Interviewer: How does a binder cover a surface that mixes aromatic rings, exposed loop backbone and charged side chains? That is the problem posed by this site on a WD40-like beta propeller repeat from Ferrimonas.

The target, possibly one domain of the protein: MVTSLMLAAALAAPHPPQLRPLPPVLDEISGIAWDGRQLWAHNDSGDSARLFRFSAQGEPLGQVRFSGVRARDWEDVASDGEHLFVADCGNNRGNREDLTIYRTPIPEGEGPVSAVPIQFSFAEQTDFSRKGYTHNFDCEALVATKESLWVFSKNWGNGRSRVYKLPKIPGSYRVEAQQSLPVWGYISAADWQPQTGKLALLGYRGGLNFNAFVWIADLTEQGVDWEHAKEYQPVGDGQWEALTWISPDTLLLGKESSDVSDAGWQLWQPPKATE

The starting 94-residue minibinder: MSEEELKKEVDGKFAPFNRAVRKFMKKIKKVLEKDREKAERKARKFLEEDFSDPEIRERFEKAFKAYFDKGPDGSLEKMAEIREEMLEEARERQ

Predicted complex (target, then binder):
Amino acid sequence: MVTSLMLAAALAAPHPPQLRPLPPVLDEISGIAWDGRQLWAHNDSGDSARLFRFSAQGEPLGQVRFSGVRARDWEDVASDGEHLFVADCGNNRGNREDLTIYRTPIPEGEGPVSAVPIQFSFAEQTDFSRKGYTHNFDCEALVATKESLWVFSKNWGNGRSRVYKLPKIPGSYRVEAQQSLPVWGYISAADWQPQTGKLALLGYRGGLNFNAFVWIADLTEQGVDWEHAKEYQPVGDGQWEALTWISPDTLLLGKESSDVSDAGWQLWQPPKATE
Amino acid sequence: MSEEELKKEVDGKFAPFNRAVRKFMKKIKKVLEKDREKAERKARKFLEEDFSDPEIRERFEKAFKAYFDKGPDGSLEKMAEIREEMLEEARERQ
Repeated sequence: MVTSLMLAAALAAPHPPQLRPLPPVLDEISGIAWDGRQLWAHNDSGDSARLFRFSAQGEPLGQVRFSGVRARDWEDVASDGEHLFVADCGNNRGNREDLTIYRTPIPEGEGPVSAVPIQFSFAEQTDFSRKGYTHNFDCEALVATKESLWVFSKNWGNGRSRVYKLPKIPGSYRVEAQQSLPVWGYISAADWQPQTGKLALLGYRGGLNFNAFVWIADLTEQGVDWEHAKEYQPVGDGQWEALTWISPDTLLLGKESSDVSDAGWQLWQPPKATE
Repeated sequence: MSEEELKKEVDGKFAPFNRAVRKFMKKIKKVLEKDREKAERKARKFLEEDFSDPEIRERFEKAFKAYFDKGPDGSLEKMAEIREEMLEEARERQ
């Protein structure tokens, strides 16, 4: 359980970063978003269609439930300060034809939440048979910029991540990748900071202990400036599945529980870029 | 092929199974505490459904046996051994 005192202390203390326990209900944390005032989080597949709320100090504030929304495989949540966007797009076997981002105005109360669907498909994917972990059409990371949504593929087969730009308005979109980023791993979460324009991409390289990394790069409406991207390894072993900017210079990263450790979250301040 | 390139190739094959097996081990912990034979049946079913290559399946069965006998640390040791075996086989093919 994360208490408000523990999270607030972590936010006030610059270094060293410390892992803080997550509430047991977020044992399989998969997504987290900062909306400018509150944190929103959800679990991996197998939970109901709900988001958990936390104060700016990390104090639990309850949950909201989505009405009329199927939670097939929620992988990330993002905010642009006016809406929440939930990516129901997990596609481990490459056989889904119903990838959806749900948009809802940021909830103010605890009543049921309604959402509008933004449906999409990857234009490059033409085979929807069930696949092993060799395909490049899994989906695990979503950001919202001022004008657009951005999806980053989790490629099992080639160590890259494709960048897809989508509208924020309801519809059904067949989208082509704008870029293919040599991330050298498996992207699991992303977020964009509106004051700095910085994208953070969380992923892991594999091996026994996953070897999590975070890429930091500029993202504009023209795409990711990969030429100037920088990689960091700010966290230890484990399945790090969620991240969000909580300020212009600080990320919050979430780790789900494993066979050897409890779920937790941790602050990190990337080094500032210099000329 | 350099050692780094070889590790990348091997870890591309190892990573999804490492992740899937360990998430499943977490899910069956309570079952194992009550009824080992039931946990073994569930693990066998999981392996048959998700690990179509019989050689890979046989290897990861050993990780489950280590988990059932010795708990998480034992399975982690076995998973490390499996990864090293895969690396060694890849080196021998060069």

Designer: Each candidate makes swaps in the parent sequence, the best binder so far. All structures and binding effects here are computed, not measured.

Interviewer: Binder R22, in helix 1, forms a salt bridge with target D259 and hydrogen-bonds to the L208 backbone. Suppose R22D were present. Would this be a poorer binder?

Designer: Yes, a far poorer one is predicted, so the parent sequence stays. No reliable bound arrangement emerges. Aspartate probably loses both links and repels D259.

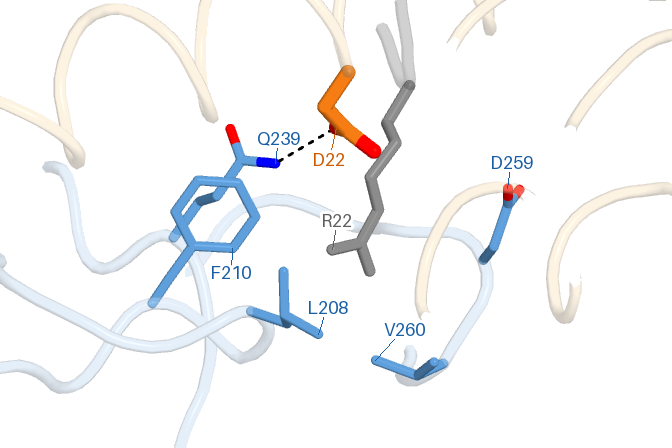
R22D near target L208 and D259, with the old side chain gray, the new one orange and target residues blue. Only one of the repeated predictions is pictured each time, with dashes for its possible hydrogen bonds; the description keeps to bonds found in a majority of the models.

Interviewer: Binder K8 rests on target W184. Binder R19 touches target F210 and pairs with E241, but lies near positive K154. Say what K8E with R19Y does to the interaction.

Designer: It tightens the modelled interaction, and both swaps are kept. E8 still meets W184, while Y19 nestles against target W156, Y204 and F210. Aromatic packing and less repulsion may help, though neither swap can take sole credit.

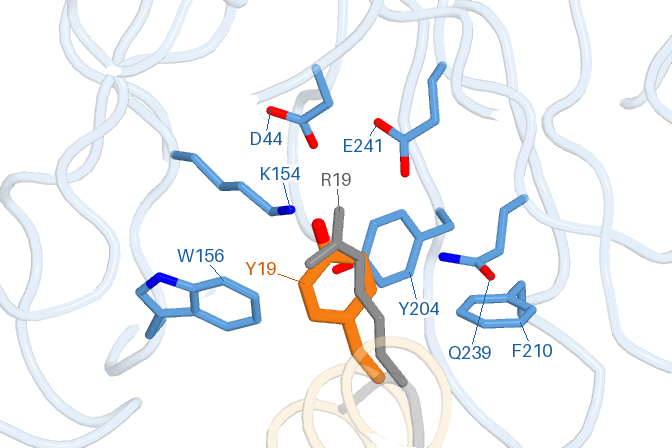
R19Y among target K154, W156, Y204, F210 and E241.

Interviewer: Binder K27 pairs with target E28 and hydrogen-bonds to the S45 backbone. Characterise the effect of K27R.

Designer: Neutral: predicted binding is about the same, so K27 stays. Arginine keeps those links and adds bonds to target D44 and the S45 side chain. At an exposed site, these may merely replace bonds to water.

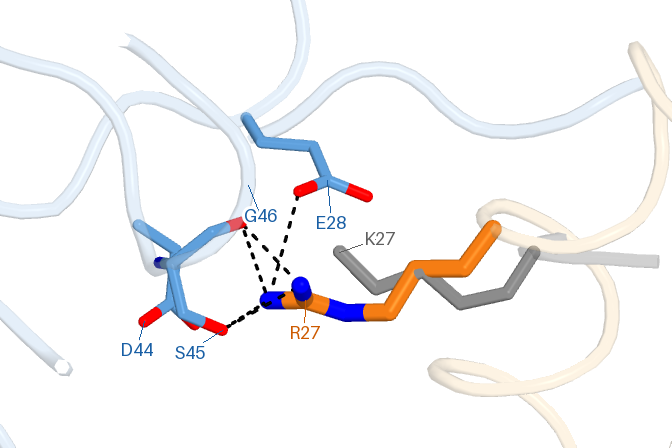
K27R beside target E28, D44 and S45.

Interviewer: In binder helix 4, L76 grazes target L208 and V260, and R83 grazes G207 and L208. Is binding better after L76I with R83F, or not?

Designer: Not. It is predicted to be far worse, and both are dropped. The binder has no dependable placement, and such faint original contacts don't explain why or identify the responsible swap.

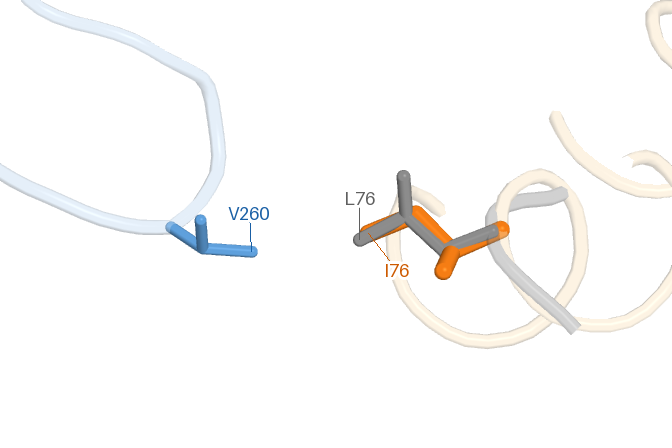
L76I near target V260.

Interviewer: Binder G12, in helix 1, only brushes target Y186. Would G12L make a poorer binder?

Designer: No, a better one by prediction, and it joins the parent sequence. The L12 backbone hydrogen-bonds to Y186, although binder K27 loses its bond to target S45. Leucine favours helices more than glycine does, so it may steady this stretch.

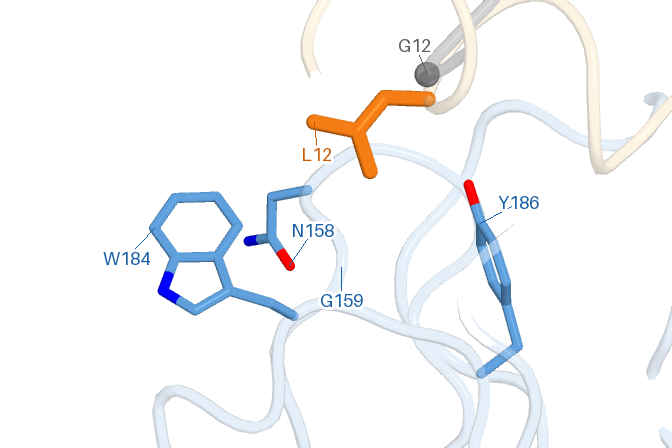
G12L near target N158, W184 and Y186.

Interviewer: Binder F14 lies against target G207 and L208. Say what F14I does to the interaction.

Designer: It loosens the computed interaction, so F14 stays. Isoleucine makes no lasting contact. Despite some gains elsewhere, binder N18 loses its bond to target L208, and binder Y19 leaves target Y204 and F210. The ring may help seat its neighbours.

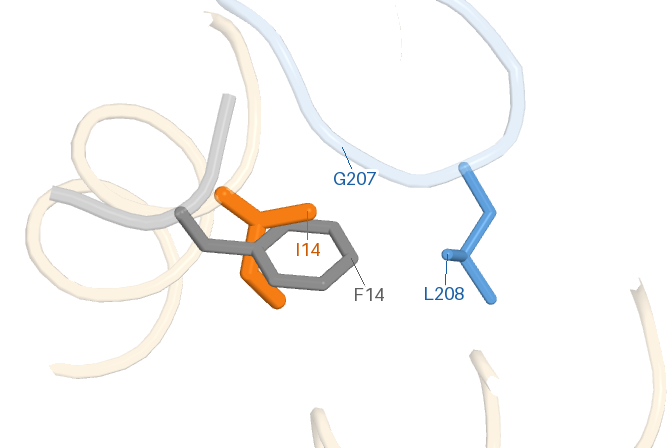
F14I beside target G207 and L208.

Interviewer: Next door, binder A15 touches target Y186 and G206. How would you characterise A15F?

Designer: Favourable: predicted binding improves, and the swap is kept. F15 retains those partners and reaches target Y204, G207 and F210, apparently filling space alanine leaves empty. That seems to outweigh the lost hydrogen bonds from binder L12 and Y19 to target Y186 and E241.

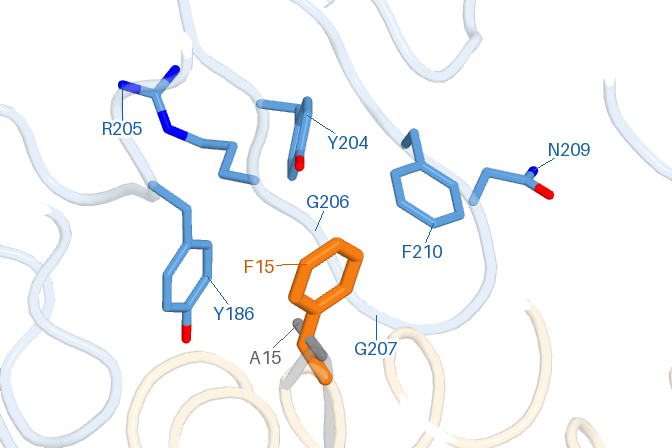
A15F among target Y186, Y204, G206, G207 and F210.

Interviewer: With F15 in place, binder F14 still covers target G207 and L208. Is binding better after F14I now?

Designer: No, it is again predicted to be worse, and F14 remains. Isoleucine reaches only G207, and binder R22 loses its salt bridge to target D259. A shorter, branched side chain probably covers this loop less well.

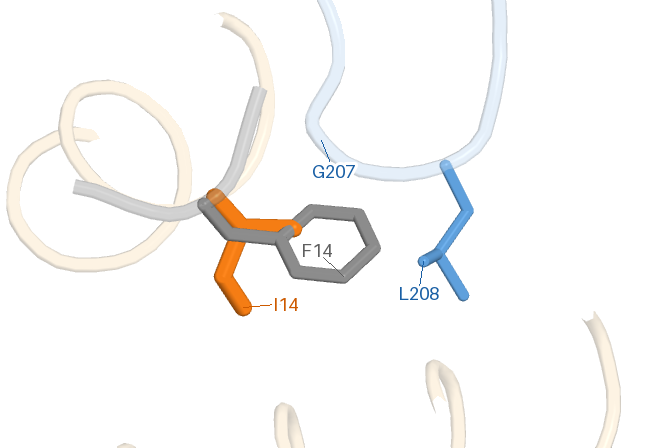
F14I next to target G207 and L208.

Interviewer: Binder M79, in helix 4, skims target L208. Suppose M79L were present. Would binding be poorer?

Designer: No, it is expected to be better, so L79 enters the parent sequence. Leucine also only skims L208, so its own contact explains little. Binder F15 now reaches target R205, and binder N18 leans on L208, suggesting an indirect adjustment of the fit.

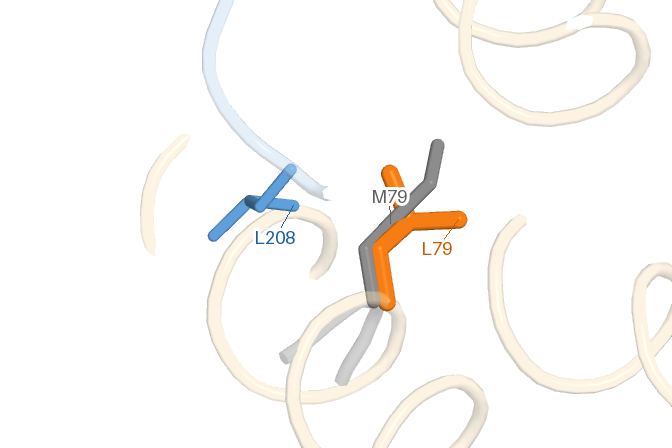
M79L near target L208.

Interviewer: Binder R83 now rests against target G207. What does R83L do to the interaction?

Designer: It greatly loosens the predicted interaction, so R83 stays. Leucine hardly reaches target L208, and the binder shifts. Despite some new contacts, its E8, L12 and F15 lose target W184, N158 and R205, respectively. Arginine may help set the binder's orientation, which would also fit the candidate containing R83F.

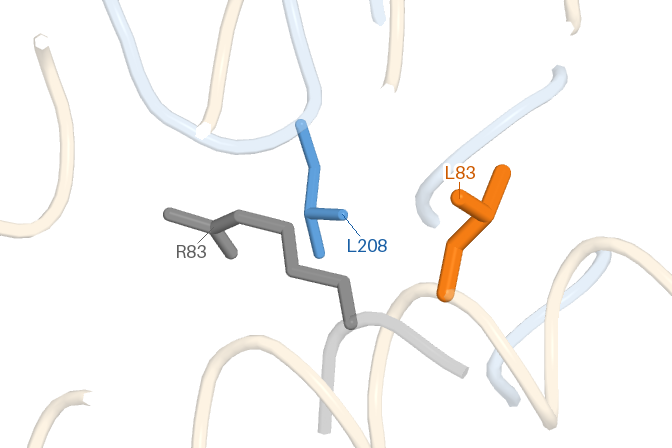
R83L near target L208, with the old binder laid onto the new pose.

Interviewer: Binder P72, also in helix 4, has a glancing contact with target D259. Characterise the effect of P72G.

Designer: Unfavourable: modelled binding suffers, and P72 is retained. Glycine has no steady partner, while binder L12 and F15 lose target W184 and R205. Trading rigid proline for flexible glycine may slacken the scaffold.

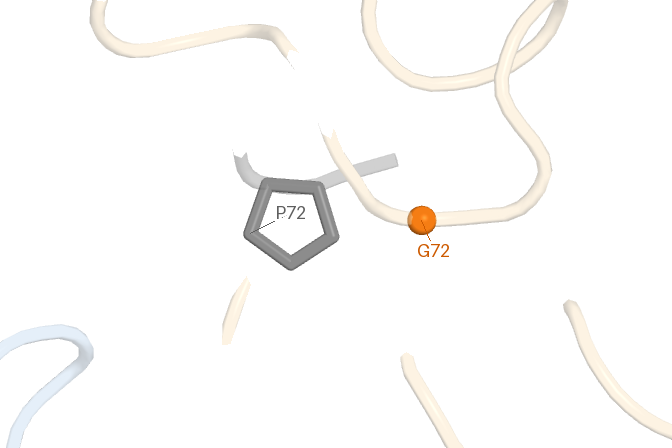
P72G, with the old binder laid onto the new pose and no target residue close enough to draw.

Interviewer: Back in helix 1, binder F17 touches target T134. Binder K26 pairs with target D27, E28 and E256 and hydrogen-bonds to S257. Is binding better after F17N with K26D, or not?

Designer: Not. The prediction is far worse, and neither is kept. N17 has no stable contact, D26 sits near negative target D259, and binder K23 loses its salt bridge to target D44. Charge reversal beside an acidic patch is a plausible cause, but F17N may contribute.

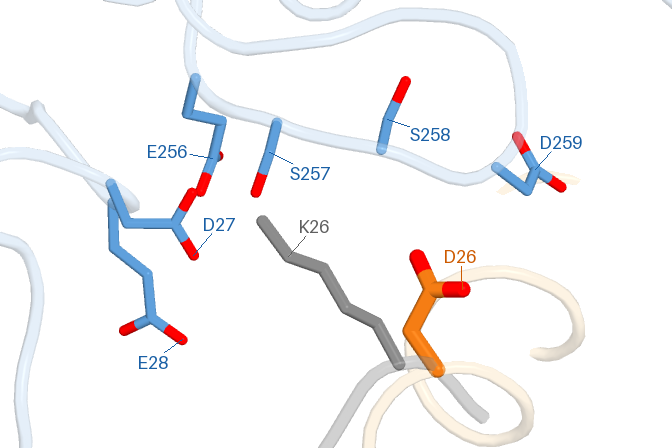
K26D among target D27, E28, E256, S257 and D259.

Interviewer: Binder F14 currently lies on target G207. Would the binder be poorer with F14S?

Designer: Yes, poorer by prediction, so the parent sequence stands. Serine makes no persistent contact, and nearby packing rearranges, with binder E8 leaving target W184. Like isoleucine, it presumably cannot replace the broad face of a ring.

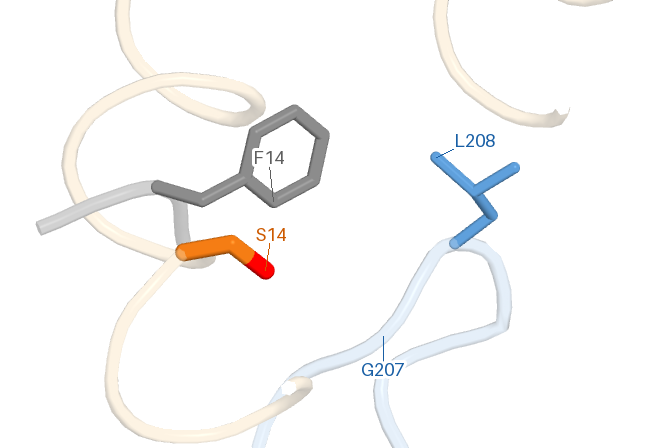
F14S beside target G207 and L208.

Interviewer: Binder F15 contacts target Y186, F210 and the stretch from Y204 to G207, while binder F17 meets target T134. Say what F15V with F17Y does.

Designer: The pair loosens the computed interaction and is dropped. V15 keeps only Y186, Y204 and G207, while Y17 rests on target Y133 and hydrogen-bonds to its backbone. Valine may underfill the pocket, though the two effects aren't separated.

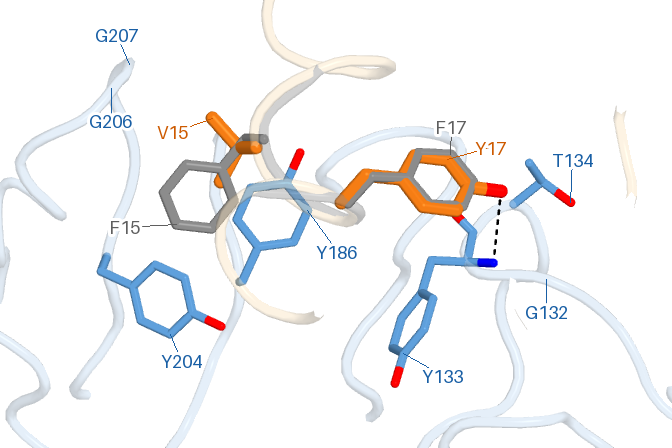
F15V and F17Y near target Y133, T134, Y186, Y204 and G207.

Interviewer: Binder E8 sits against target W184, and binder K34, further along helix 1, has no regular target partner. Characterise E8K with K34E.

Designer: Unfavourable: predicted binding suffers, so neither carries forward. K8 still touches W184 and E34 finds no partner, while binder F15 and N18 lose packing against target R205 and L208. The swapped residues' own contacts don't explain this.

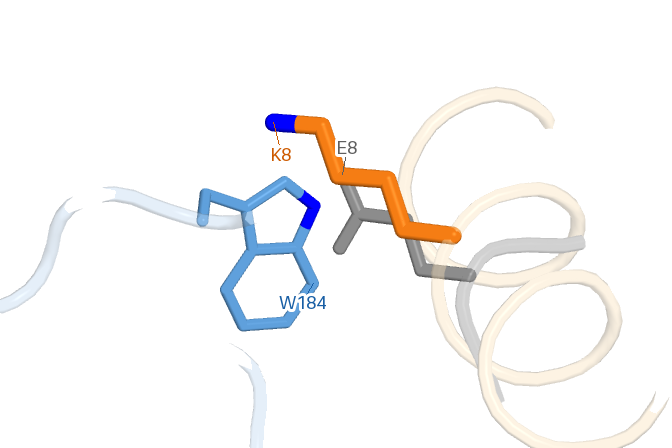
E8K beside target W184.

Interviewer: Which candidate is best overall?

Designer: The one carrying K8E, G12L, A15F, R19Y and M79L: MSEEELKEEVDLKFFPFNYAVRKFMKKIKKVLEKDREKAERKARKFLEEDFSDPEIRERFEKAFKAYFDKGPDGSLEKLAEIREEMLEEARERQ

It is predicted to bind far better than the starting design, with a confidently modelled interface.

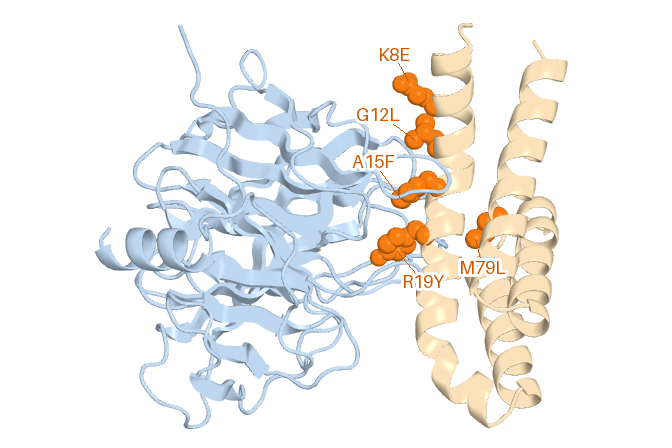
The whole final complex, with the target pale blue, the binder pale orange and side chains that differ from the start as orange spheres.

Interviewer: So what does this target want from a binder?

Designer: The predictions favour a large hydrophobic face on helix 1. Binder L12 meets target N158 and W184, and binder F14 covers target G207. The binder's F15 and Y19 rings fill the region lined by target W156, Y186, Y204 and F210.

Beside that face, they favour hydrogen bonding and positive charge. Binder N18 and R22 grip the target's loop backbone, while R22, K23 and K26 meet acidic target residues including D259, D44 and E28. In helix 2 the modelled charges run the other way, with binder E49 and D50 facing the target's R93 and R130 patch, though no swap tests this.

In helix 4, the predictions favour P72, L79 and R83 despite their sparse contacts. They argue against acidic residues at binder position 22 and probably 26, and against giving up the ring at 14 and probably 15.